Scientist: The target is a putative N-acetylmannosamine-6-phosphate 2-epimerase from Listeria monocytogenes serovar 1/2a. The site is mostly loops, with some helix and strand, and mixes charged and aromatic residues.

Target sequence: MGNSVMEKIKGGLVVSCQALEDEPLHSAFIMSKMALAAVQGGAVGIRANTAKDIRAIQSEIDVPIIGIYKKDYDDSDVFITPTLKEVREICETGVEIVAMDATTRKRPHNEDLKDILSAIRKEFPNTLFMADTASIEDVYYADSLGFDLIGTTLYGYTEETANKNISDDDFSHLKEVLKSTKRPVIAEGKIDSPSKARQVLTLGCYAVVVGGAVTRPQEITTRFTNEIQKIQEERGK

Starting 64-residue minibinder: LPSVAELRRRANEALGAKDGDAFKATLKAVFRVFDFIREHPENYGHLAPEANRIHRRLARRFVS

A model of the two together, with the target as the first chain:
């Protein structure tokens, strides 16, 4: 747990480089250049989706990678590295950390998270596993299963936590997560400004992950155009 | 209350939209569907599977 991987990311920014098939920047080549640019900007790690993107990114950078595999299954709401098949495929790339949904929700093919984690740790004993959680109950569950890192990734993205934001009520959920586990907590999800990134680290998170606020120009552009649109709304009074 | 068909149409338009503003507006509308389901189960409770499916597509797109 306290190996050189953890020391490299401690107190730093991990940048998530992802573009799905319906996004303009969907390309392993583009994601590799996005990751290089993020590292040049001071990112201490990269979060990346799919073995294809991961391998392209590995050719460009030396910082730790948090690998995931977003995959939809019709029989489950779990889509972040949902089955043993996806976990194994990401582990096979040799990334330092693999993240997966660690909510209590039903997984595809009725697979059990405890059994997945037990099996994959035997096969890849040096890989670290990050729990992507939503509720505080998920945090207790992931902690009990022995995940190496606890992420807030799914807070606000599940039915149970819909419409919630990590900054709600002065970061009250994040503060509760930090009290609920001794494992390193990774703040992730809806961290859309430098000041929020600083604040979550100040509260005691081990590291922070930022995605679309750094790596999705369509999201970044929308923040500017929404603010400019307020001029017309004020004038139309 | 908006109709089921209207909520579905708004969500599907945003999922296919190339315009970020329409997409954000529909993300808010999808979250409002969850609120309506919770507050009005007699009217919208049978929609939970479809609403969850749409929410999952949006979450998959935007979660880091």
């Amino acid at each position: 747990m306290g190996n050189s991987v953890m020391e490299k990311i401690k107190g730093g920014l991990v940048v998530s480089c992802q573009a799905l098939e319906d996004e303009p920047l969907h390309s392993a080549f583009i994601m590799s250049k996005m990751a290089l640019a993020a590292v040049q900007g001071g990112a201490v790690g990269i979060r990346a989706n799919t073995a294809k993107d991961i391998r392209a990114i590995q050719s460009e950078i030396d910082v730790p990678i948090i690998g995931i595999y977003k995959k939809d299954y019709d029989d489950s709401d779990v889509f972040i590295t949902p089955t043993l098949k996806e976990v194994r495929e990401i582990c096979e790339t040799g990334v330092e950390i693999v993240a997966m949904d660690a909510t209590t929700r039903k997984r595809p093919h009725n697979e059990d998270l405890k059994d997945i984690l037990s099996a994959i740790r035997k096969e890849f004993p040096n890989t670290l596993f990050m729990a992507d959680t939503a509720s505080i109950e998920d945090v207790y569950y992931a902690d009990s299963l022995g995940f190496d890192l606890i992420g807030t990734t799914l807070y606000g993205y599940t039915e149970e936590t819909a419409n919630k934001n990590i900054s709600d009520d002065d970061f009250s959920h994040l503060k509760e997560v930090l009290k609920s586990t001794k494992r390193p907590v990774i703040a992730e999800g809806k961290i859309d400004s430098p000041s929020k990134a600083r604040q979550v680290l100040t509260l005691g998170c081990y590291a922070v992950v930022v995605g679309g606020a750094v790596t999705r120009p369509q999201e970044i552009t929308t923040r500017f155009t929404n603010e400019i649109q307020k001029i017309q709304e004020e004038r139309g009074k | 209350l908006p109709s089921v068909a209207e909520l579905r149409r708004r969500a599907n338009e945003a999922l296919g939209a190339k315009d970020g503003d329409a997409f954000k507006a529909t993300l808010k509308a999808v979250f409002r569907v969850f609120d309506f389901i919770r507050e009005h189960p007699e009217n919208y409770g049978h929609l939970a599977p479809e609403a969850n499916r749409i929410h999952r597509r949006l979450a998959r797109r935007f979660v880091s």

Colleague: All the structures and outcomes here are computed predictions, with no experiment behind them.

Scientist: What does p.Lys18Gly/p.Phe34Arg do to the binder?

Colleague: It ranks far better and becomes the parent sequence, which each variant builds on until a better one replaces it. The start has no reliable placement on the target. Now Arg34 in helix 2 forms a salt bridge with target Asp77, and loop residue Gly18 grazes target Glu219. Charge pairing and a compact turn may both help.

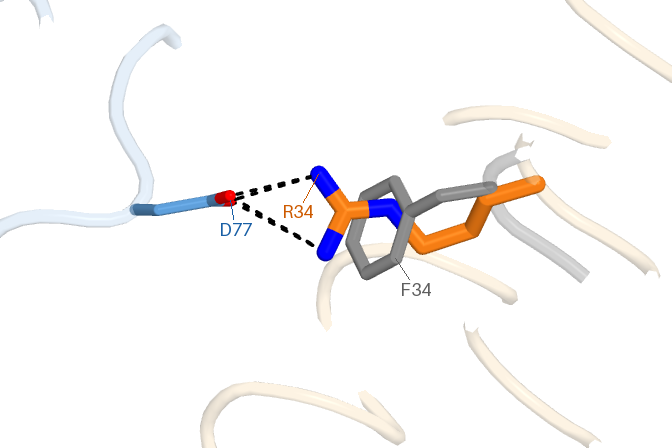
The p.Phe34Arg swap beside target Asp77, with the old side chain gray, the new one orange and the target blue. Here and below, any dashes link polar atoms that lie close in one sampled model; some don't hold up in repeat predictions, and the text doesn't count them.

Scientist: And p.Phe31Ser/p.Arg60Glu?

Colleague: It is predicted to be harmless, so the parent sequence stays. In helix 2, Ser31 keeps contact with target Glu159 but loses Thr158 and Ala162. In helix 3, Glu60 gives up salt bridges to target Glu21 and Asp72. A new bridge from binder Arg34 to target Glu159 may compensate.

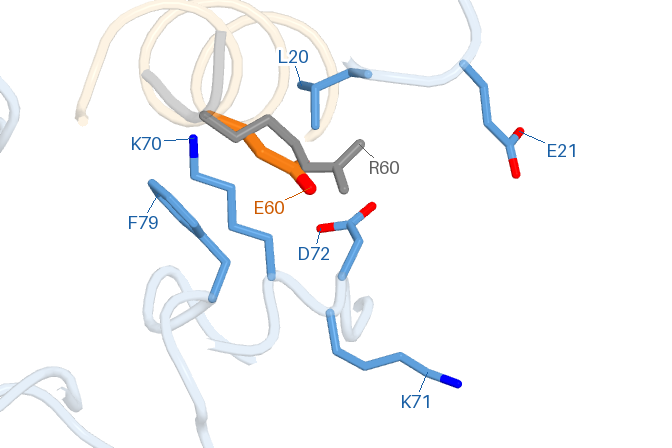
The p.Arg60Glu swap among target Leu20, Glu21, Lys70, Asp72 and Phe79.

Scientist: How about p.Leu15Asn/p.Phe62Leu/p.Val63Trp?

Colleague: The modelled interaction gets weaker, and the binder shifts. Position 15 in helix 1 loses its backbone hydrogen bond to target Gln218. In the tail, Val63 lay against target Phe79, Leu154 and Tyr157. Tryptophan keeps only Tyr157 of these, perhaps because it is too bulky.

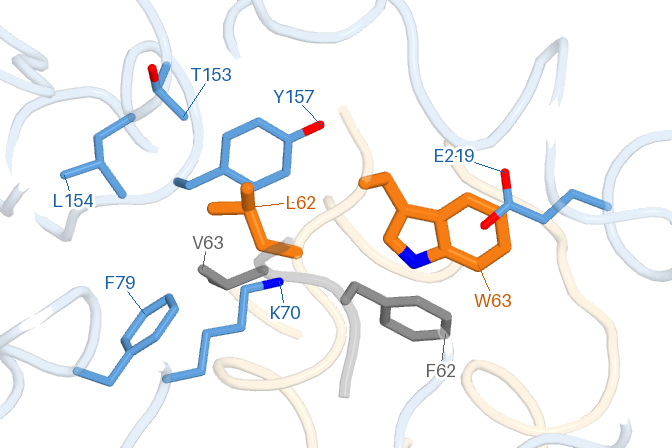
The p.Phe62Leu/p.Val63Trp swaps near target Phe79, Leu154, Tyr157 and Glu219.

Scientist: What happens with p.Ala59Tyr/p.Val63Trp/p.Ser64Tyr?

Colleague: That variant is far less likely to bind, by the model. Ala59 touched target Phe79, and Ser64 made backbone hydrogen bonds to target Ser16, Gln18 and Arg47. Three large rings may crowd this end, but there is no dependable pose to inspect.

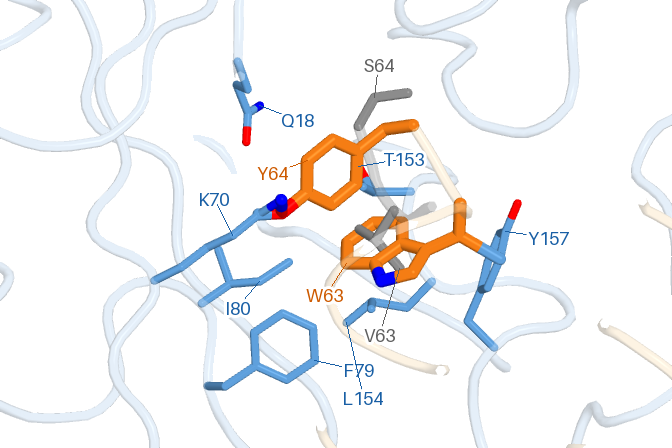
The p.Val63Trp/p.Ser64Tyr swaps with target Gln18, Lys70, Phe79 and Tyr157.

Scientist: And p.Gly16Thr/p.Phe23Ile/p.Arg60Gly?

Colleague: It ranks about level. The backbone bond from position 16 moves from target Thr222 to Gln218, and position 23 leaves target Tyr157. Gly60 keeps only the backbone bond to target Lys70, again suggesting that the arginine side chain is dispensable.

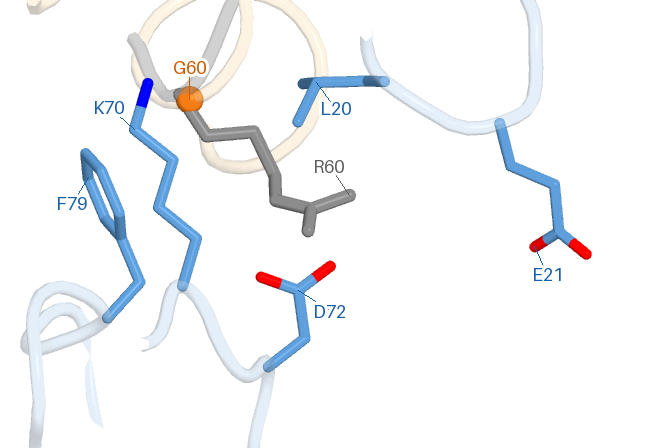
The p.Arg60Gly swap near target Glu21, Lys70, Asp72 and Phe79.

Scientist: What about p.Ala11Met/p.Ala17Ser, both in helix 1?

Colleague: The pair is predicted to be slightly helpful and is carried forward. Ser17 makes a backbone hydrogen bond to target Thr222, which alanine only brushed, while position 11 has no lasting contact either way. Other bonds rearrange too, so the cause is uncertain.

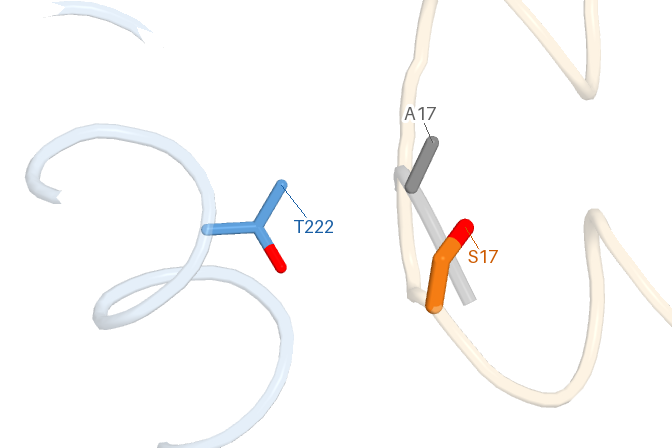
The p.Ala17Ser swap beside target Thr222.

Scientist: How does p.Phe23Met/p.Lys24Glu/p.Ala59Leu fare?

Colleague: The modelled interaction gets stronger, making this the parent sequence. Leu59 spans target Phe79 and Tyr157, where alanine reached only Phe79. Position 23 moves from target Tyr157 to Glu219. Position 24 leaves target Asn163 and just reaches Lys190, a positive neighbour that plausibly suits glutamate better than lysine.

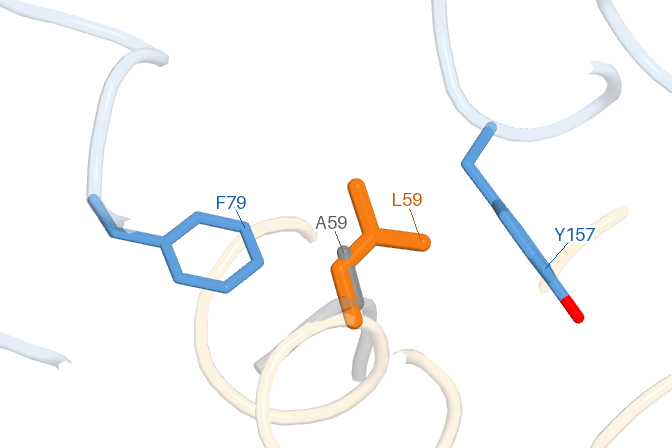
The p.Ala59Leu swap with target Phe79 and Tyr157.

Scientist: And p.Ser17Ala/p.His55Met/p.Phe62Leu?

Colleague: It ranks better, and all three swaps are kept. The backbone bond from position 17, which had drifted to target Gln218, returns to Thr222. In helix 3, Met55 only skims target Asp77, and Leu62 rests on target Tyr157 as phenylalanine did. Binder Glu24 gains a hydrogen bond to that tyrosine, so the benefit may be indirect.

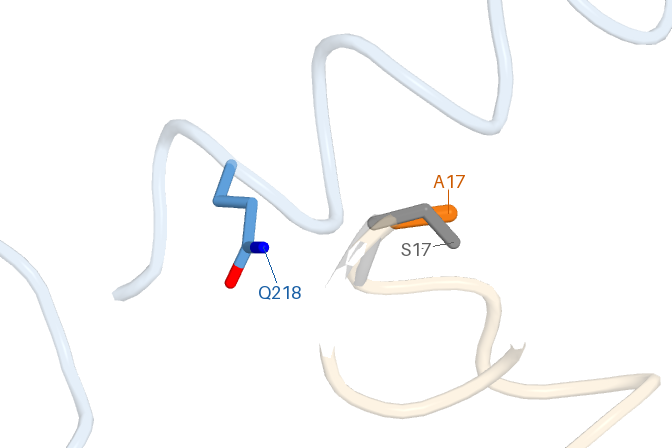
The p.Ser17Ala swap beside target Gln218.

Scientist: What does p.Leu1Met/p.Val4Ile do?

Colleague: The ranking hardly moves. Both positions lie at the binder's N-terminal end, with no stable target contact before or after.

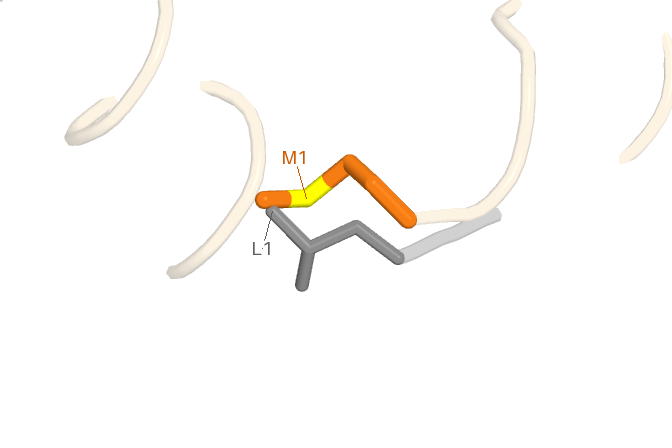
The p.Leu1Met swap, with no target residue near enough to draw.

Scientist: And p.Leu15Trp/p.Gly18Asn/p.Phe31Asn?

Colleague: This is predicted to be very harmful. Phe31 covered target Tyr157, Thr158, Glu159 and Ala162, whereas Asn31 just hydrogen-bonds to target Asn163. Binder residues 15 to 17 also lose their backbone bonds to target Gln218 and Thr222. Since serine was tolerated at 31 in an earlier parent sequence, the disturbed turn may matter more.

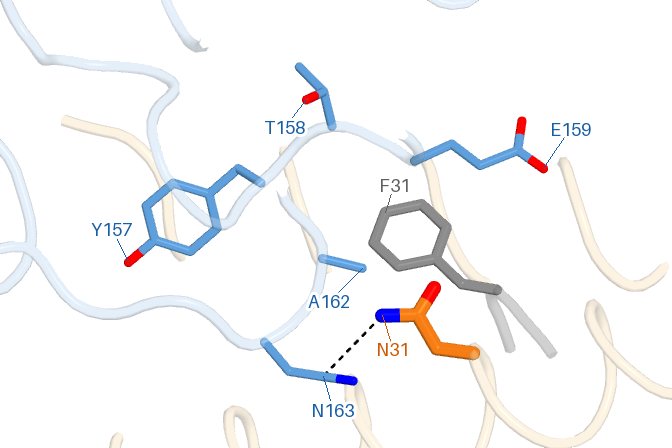
The p.Phe31Asn swap among target Tyr157, Thr158, Glu159, Ala162 and Asn163.

Scientist: How about p.Arg56Asn/p.Ser64Asp?

Colleague: It is about as likely to bind, by the model. Asn56 still touches target Asp72 but lacks arginine's salt bridge to Asp74. Asp64 trades a hydrogen bond to target Glu188 for a bridge to Arg216. The losses and gains may cancel.

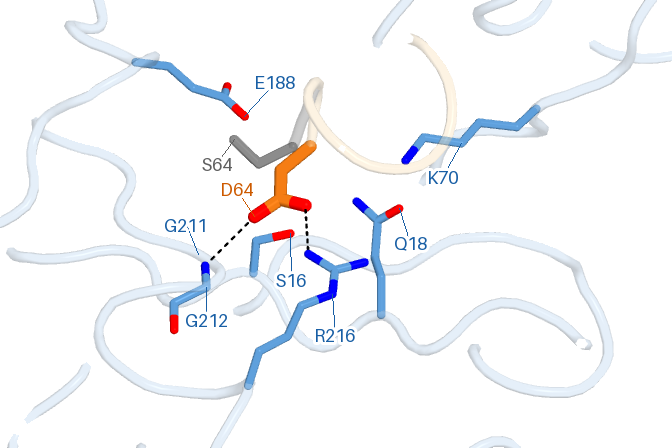
The p.Ser64Asp swap near target Ser16, Gln18, Glu188 and Arg216.

Scientist: What about p.Glu24Lys/p.Leu59Ala?

Colleague: That variant ranks worse. Glu24 had a hydrogen bond to target Tyr157 and a salt bridge to Lys190. Lysine holds neither, possibly because like charges repel. Ala59 also loses target Tyr157, so this pair alone cannot apportion the blame.

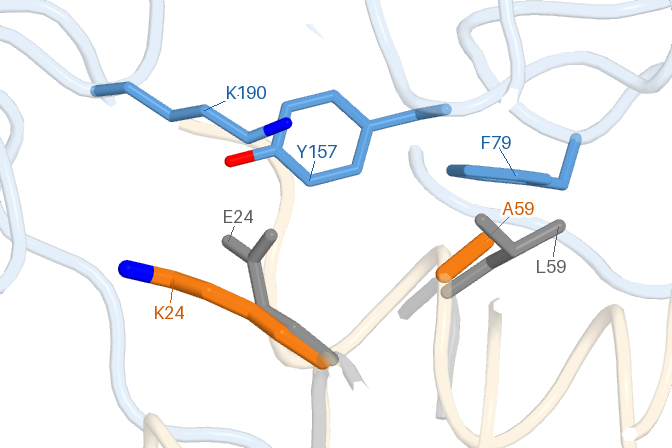
The p.Glu24Lys/p.Leu59Ala swaps with target Phe79, Tyr157 and Lys190.

Scientist: And p.Gly16Leu/p.Ala17Tyr/p.Ser64Tyr?

Colleague: The modelled interaction weakens. Leu16 loses the backbone bond to target Gln218, while Tyr17 keeps the one to Thr222. Tyr64 gives up target Glu188 but adds hydrogen bonds to Arg216 and Glu219. Those additions may not repay the cost of fitting larger side chains.

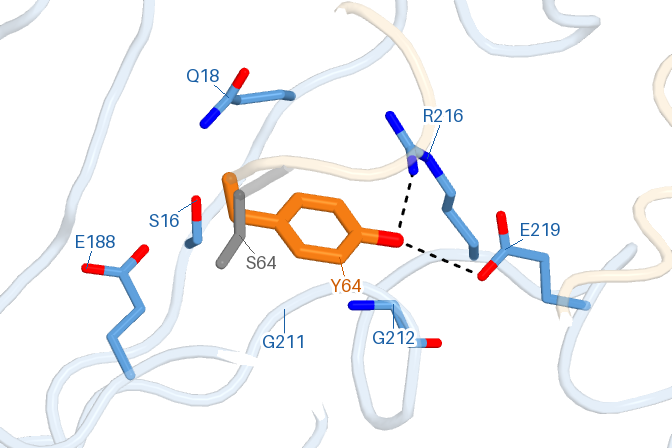
The p.Ser64Tyr swap among target Gln18, Glu188, Arg216 and Glu219.

Scientist: What happens with p.Gly16Arg/p.Ala17Asn/p.Glu39Arg?

Colleague: These swaps are predicted to be harmless. Arg16 and Asn17 preserve the bonds to target Gln218 and Thr222, which use the binder's backbone and so can survive a change of side chain. Position 39 in helix 2 stays out of regular contact.

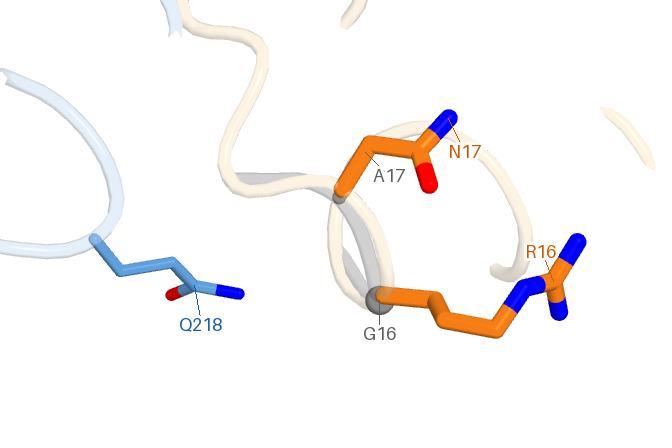
The p.Gly16Arg/p.Ala17Asn swaps beside target Gln218.

Scientist: And p.Gly16Ala/p.Glu24Gln/p.Leu59Ala?

Colleague: It ranks alongside the parent sequence. Ala16 keeps its backbone bond, and Ala59 again loses target Tyr157. Gln24 has no salt bridge, but leans on that tyrosine and hydrogen-bonds to the backbone of target Gly156. A neutral polar residue seems sufficient at 24.

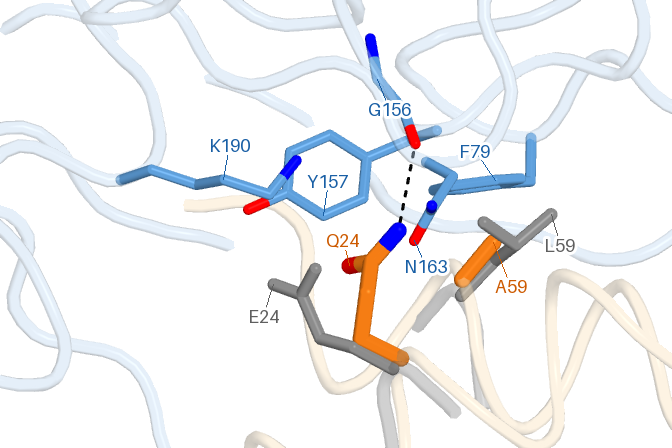
The p.Glu24Gln/p.Leu59Ala swaps near target Phe79, Gly156, Tyr157 and Lys190.

Scientist: How does p.Met11Ala/p.Leu59Ala compare?

Colleague: The modelled interaction is essentially unchanged. Position 11 remains off the interface, and Ala59 still touches target Phe79. Leucine's extra reach looks optional, which points to binder Lys24 as the likely problem in p.Glu24Lys/p.Leu59Ala.

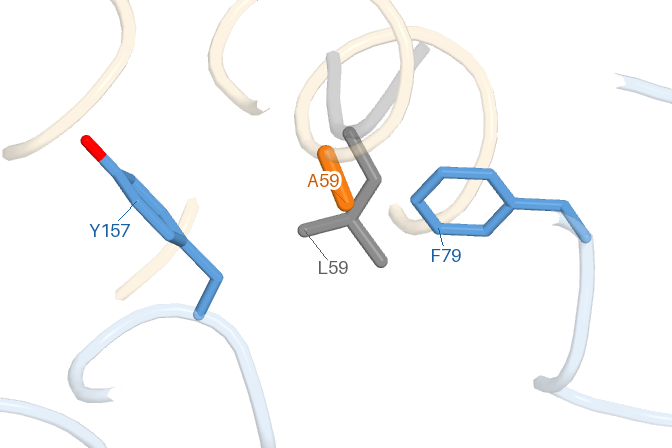
The p.Leu59Ala swap with target Phe79 and Tyr157.

Scientist: What about p.Leu15Met/p.Ala17Asn?

Colleague: It is predicted to be neutral. Met15 and Asn17 maintain the backbone bonds to target Gln218 and Thr222, again suggesting that main-chain placement is what counts here.

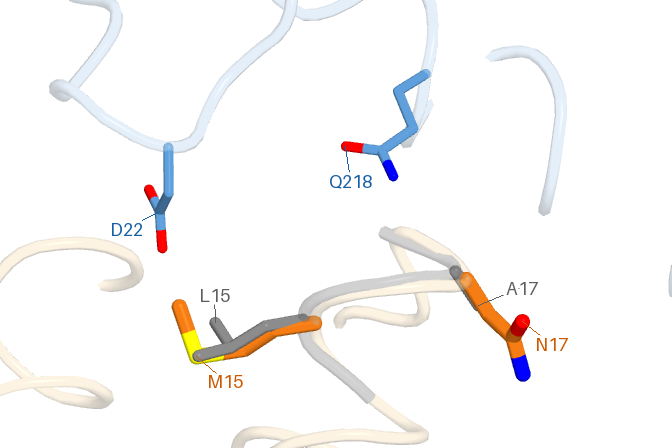
The p.Leu15Met/p.Ala17Asn swaps near target Asp22 and Gln218.

Scientist: And p.Phe31Asn/p.Ser64Met?

Colleague: Binding becomes far less likely, by the model. Asn31 again exchanges broad aromatic packing for a hydrogen bond to target Asn163. Met64 lies against target Gly211, Gly212 and Arg216 but loses serine's bond to Glu188. Binder residues 15 to 17 lose their backbone bonds without being swapped, so the earlier disruption of that turn could also have involved Asn31.

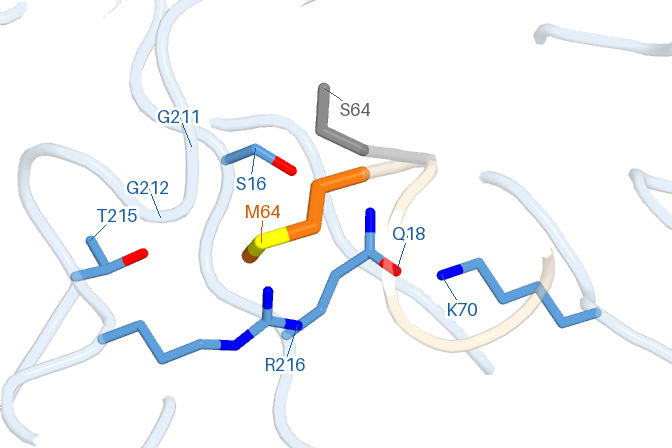
The p.Ser64Met swap among target Ser16, Gln18, Gly211, Gly212 and Arg216.

Scientist: What does p.Gly18Leu/p.Leu27Ile do?

Colleague: It ranks far worse. In helix 2, Ile27 settles against target Tyr157 and Ala162, where leucine only grazed the tyrosine. But Leu18 makes little contact, and binder residues 15 to 17 again lose their backbone bonds. Glycine may permit a turn that leucine resists, though neither swap appears alone.

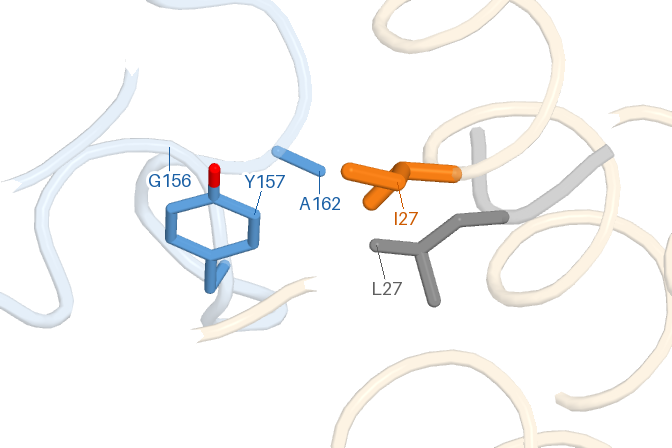
The p.Leu27Ile swap near target Gly156, Tyr157 and Ala162.

Scientist: Which design ranks best overall?

Colleague: The parent sequence that followed p.Ser17Ala/p.His55Met/p.Phe62Leu. It ranks far above the start and has a confidently predicted interface. Altogether it carries p.Ala11Met/p.Lys18Gly/p.Phe23Met/p.Lys24Glu/p.Phe34Arg/p.His55Met/p.Ala59Leu/p.Phe62Leu.

Its sequence: LPSVAELRRRMNEALGAGDGDAMEATLKAVFRVRDFIREHPENYGHLAPEANRIMRRLLRRLVS

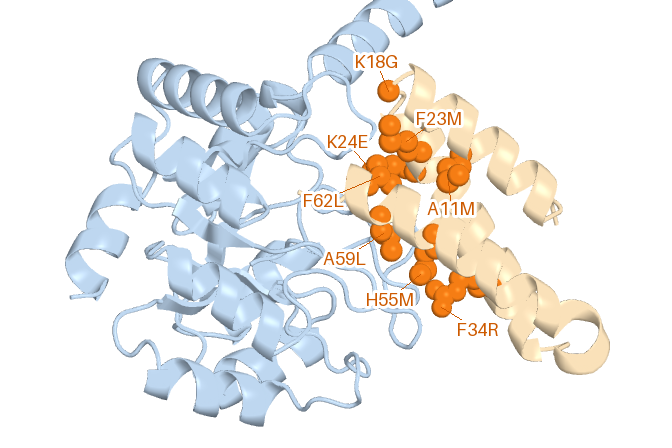
The final complex, with the target pale blue, the binder pale orange and side chains that differ from the start as orange spheres.

Scientist: So what does this target want from a binder?

Colleague: The predictions favor backbone bonds from binder positions 15 to 17 to target Gln218 and Thr222, followed by glycine at 18. They favor hydrophobic side chains at 31, 59, 62 and 63 around target Tyr157, with 59 and 63 also covering Phe79, though alanine suffices at 59. Binder arginines meet the acidic loops, notably Arg34 at target Asp77 and Glu159, while those at 56 and 60 appear replaceable. Position 24 suits glutamate or glutamine, and 64 suits small, polar serine or aspartate.

They disfavor lysine at 24, asparagine at 31, replacing Gly18, and bulky residues at 63 or 64. Each of those cautions is inferred from swaps made in combination.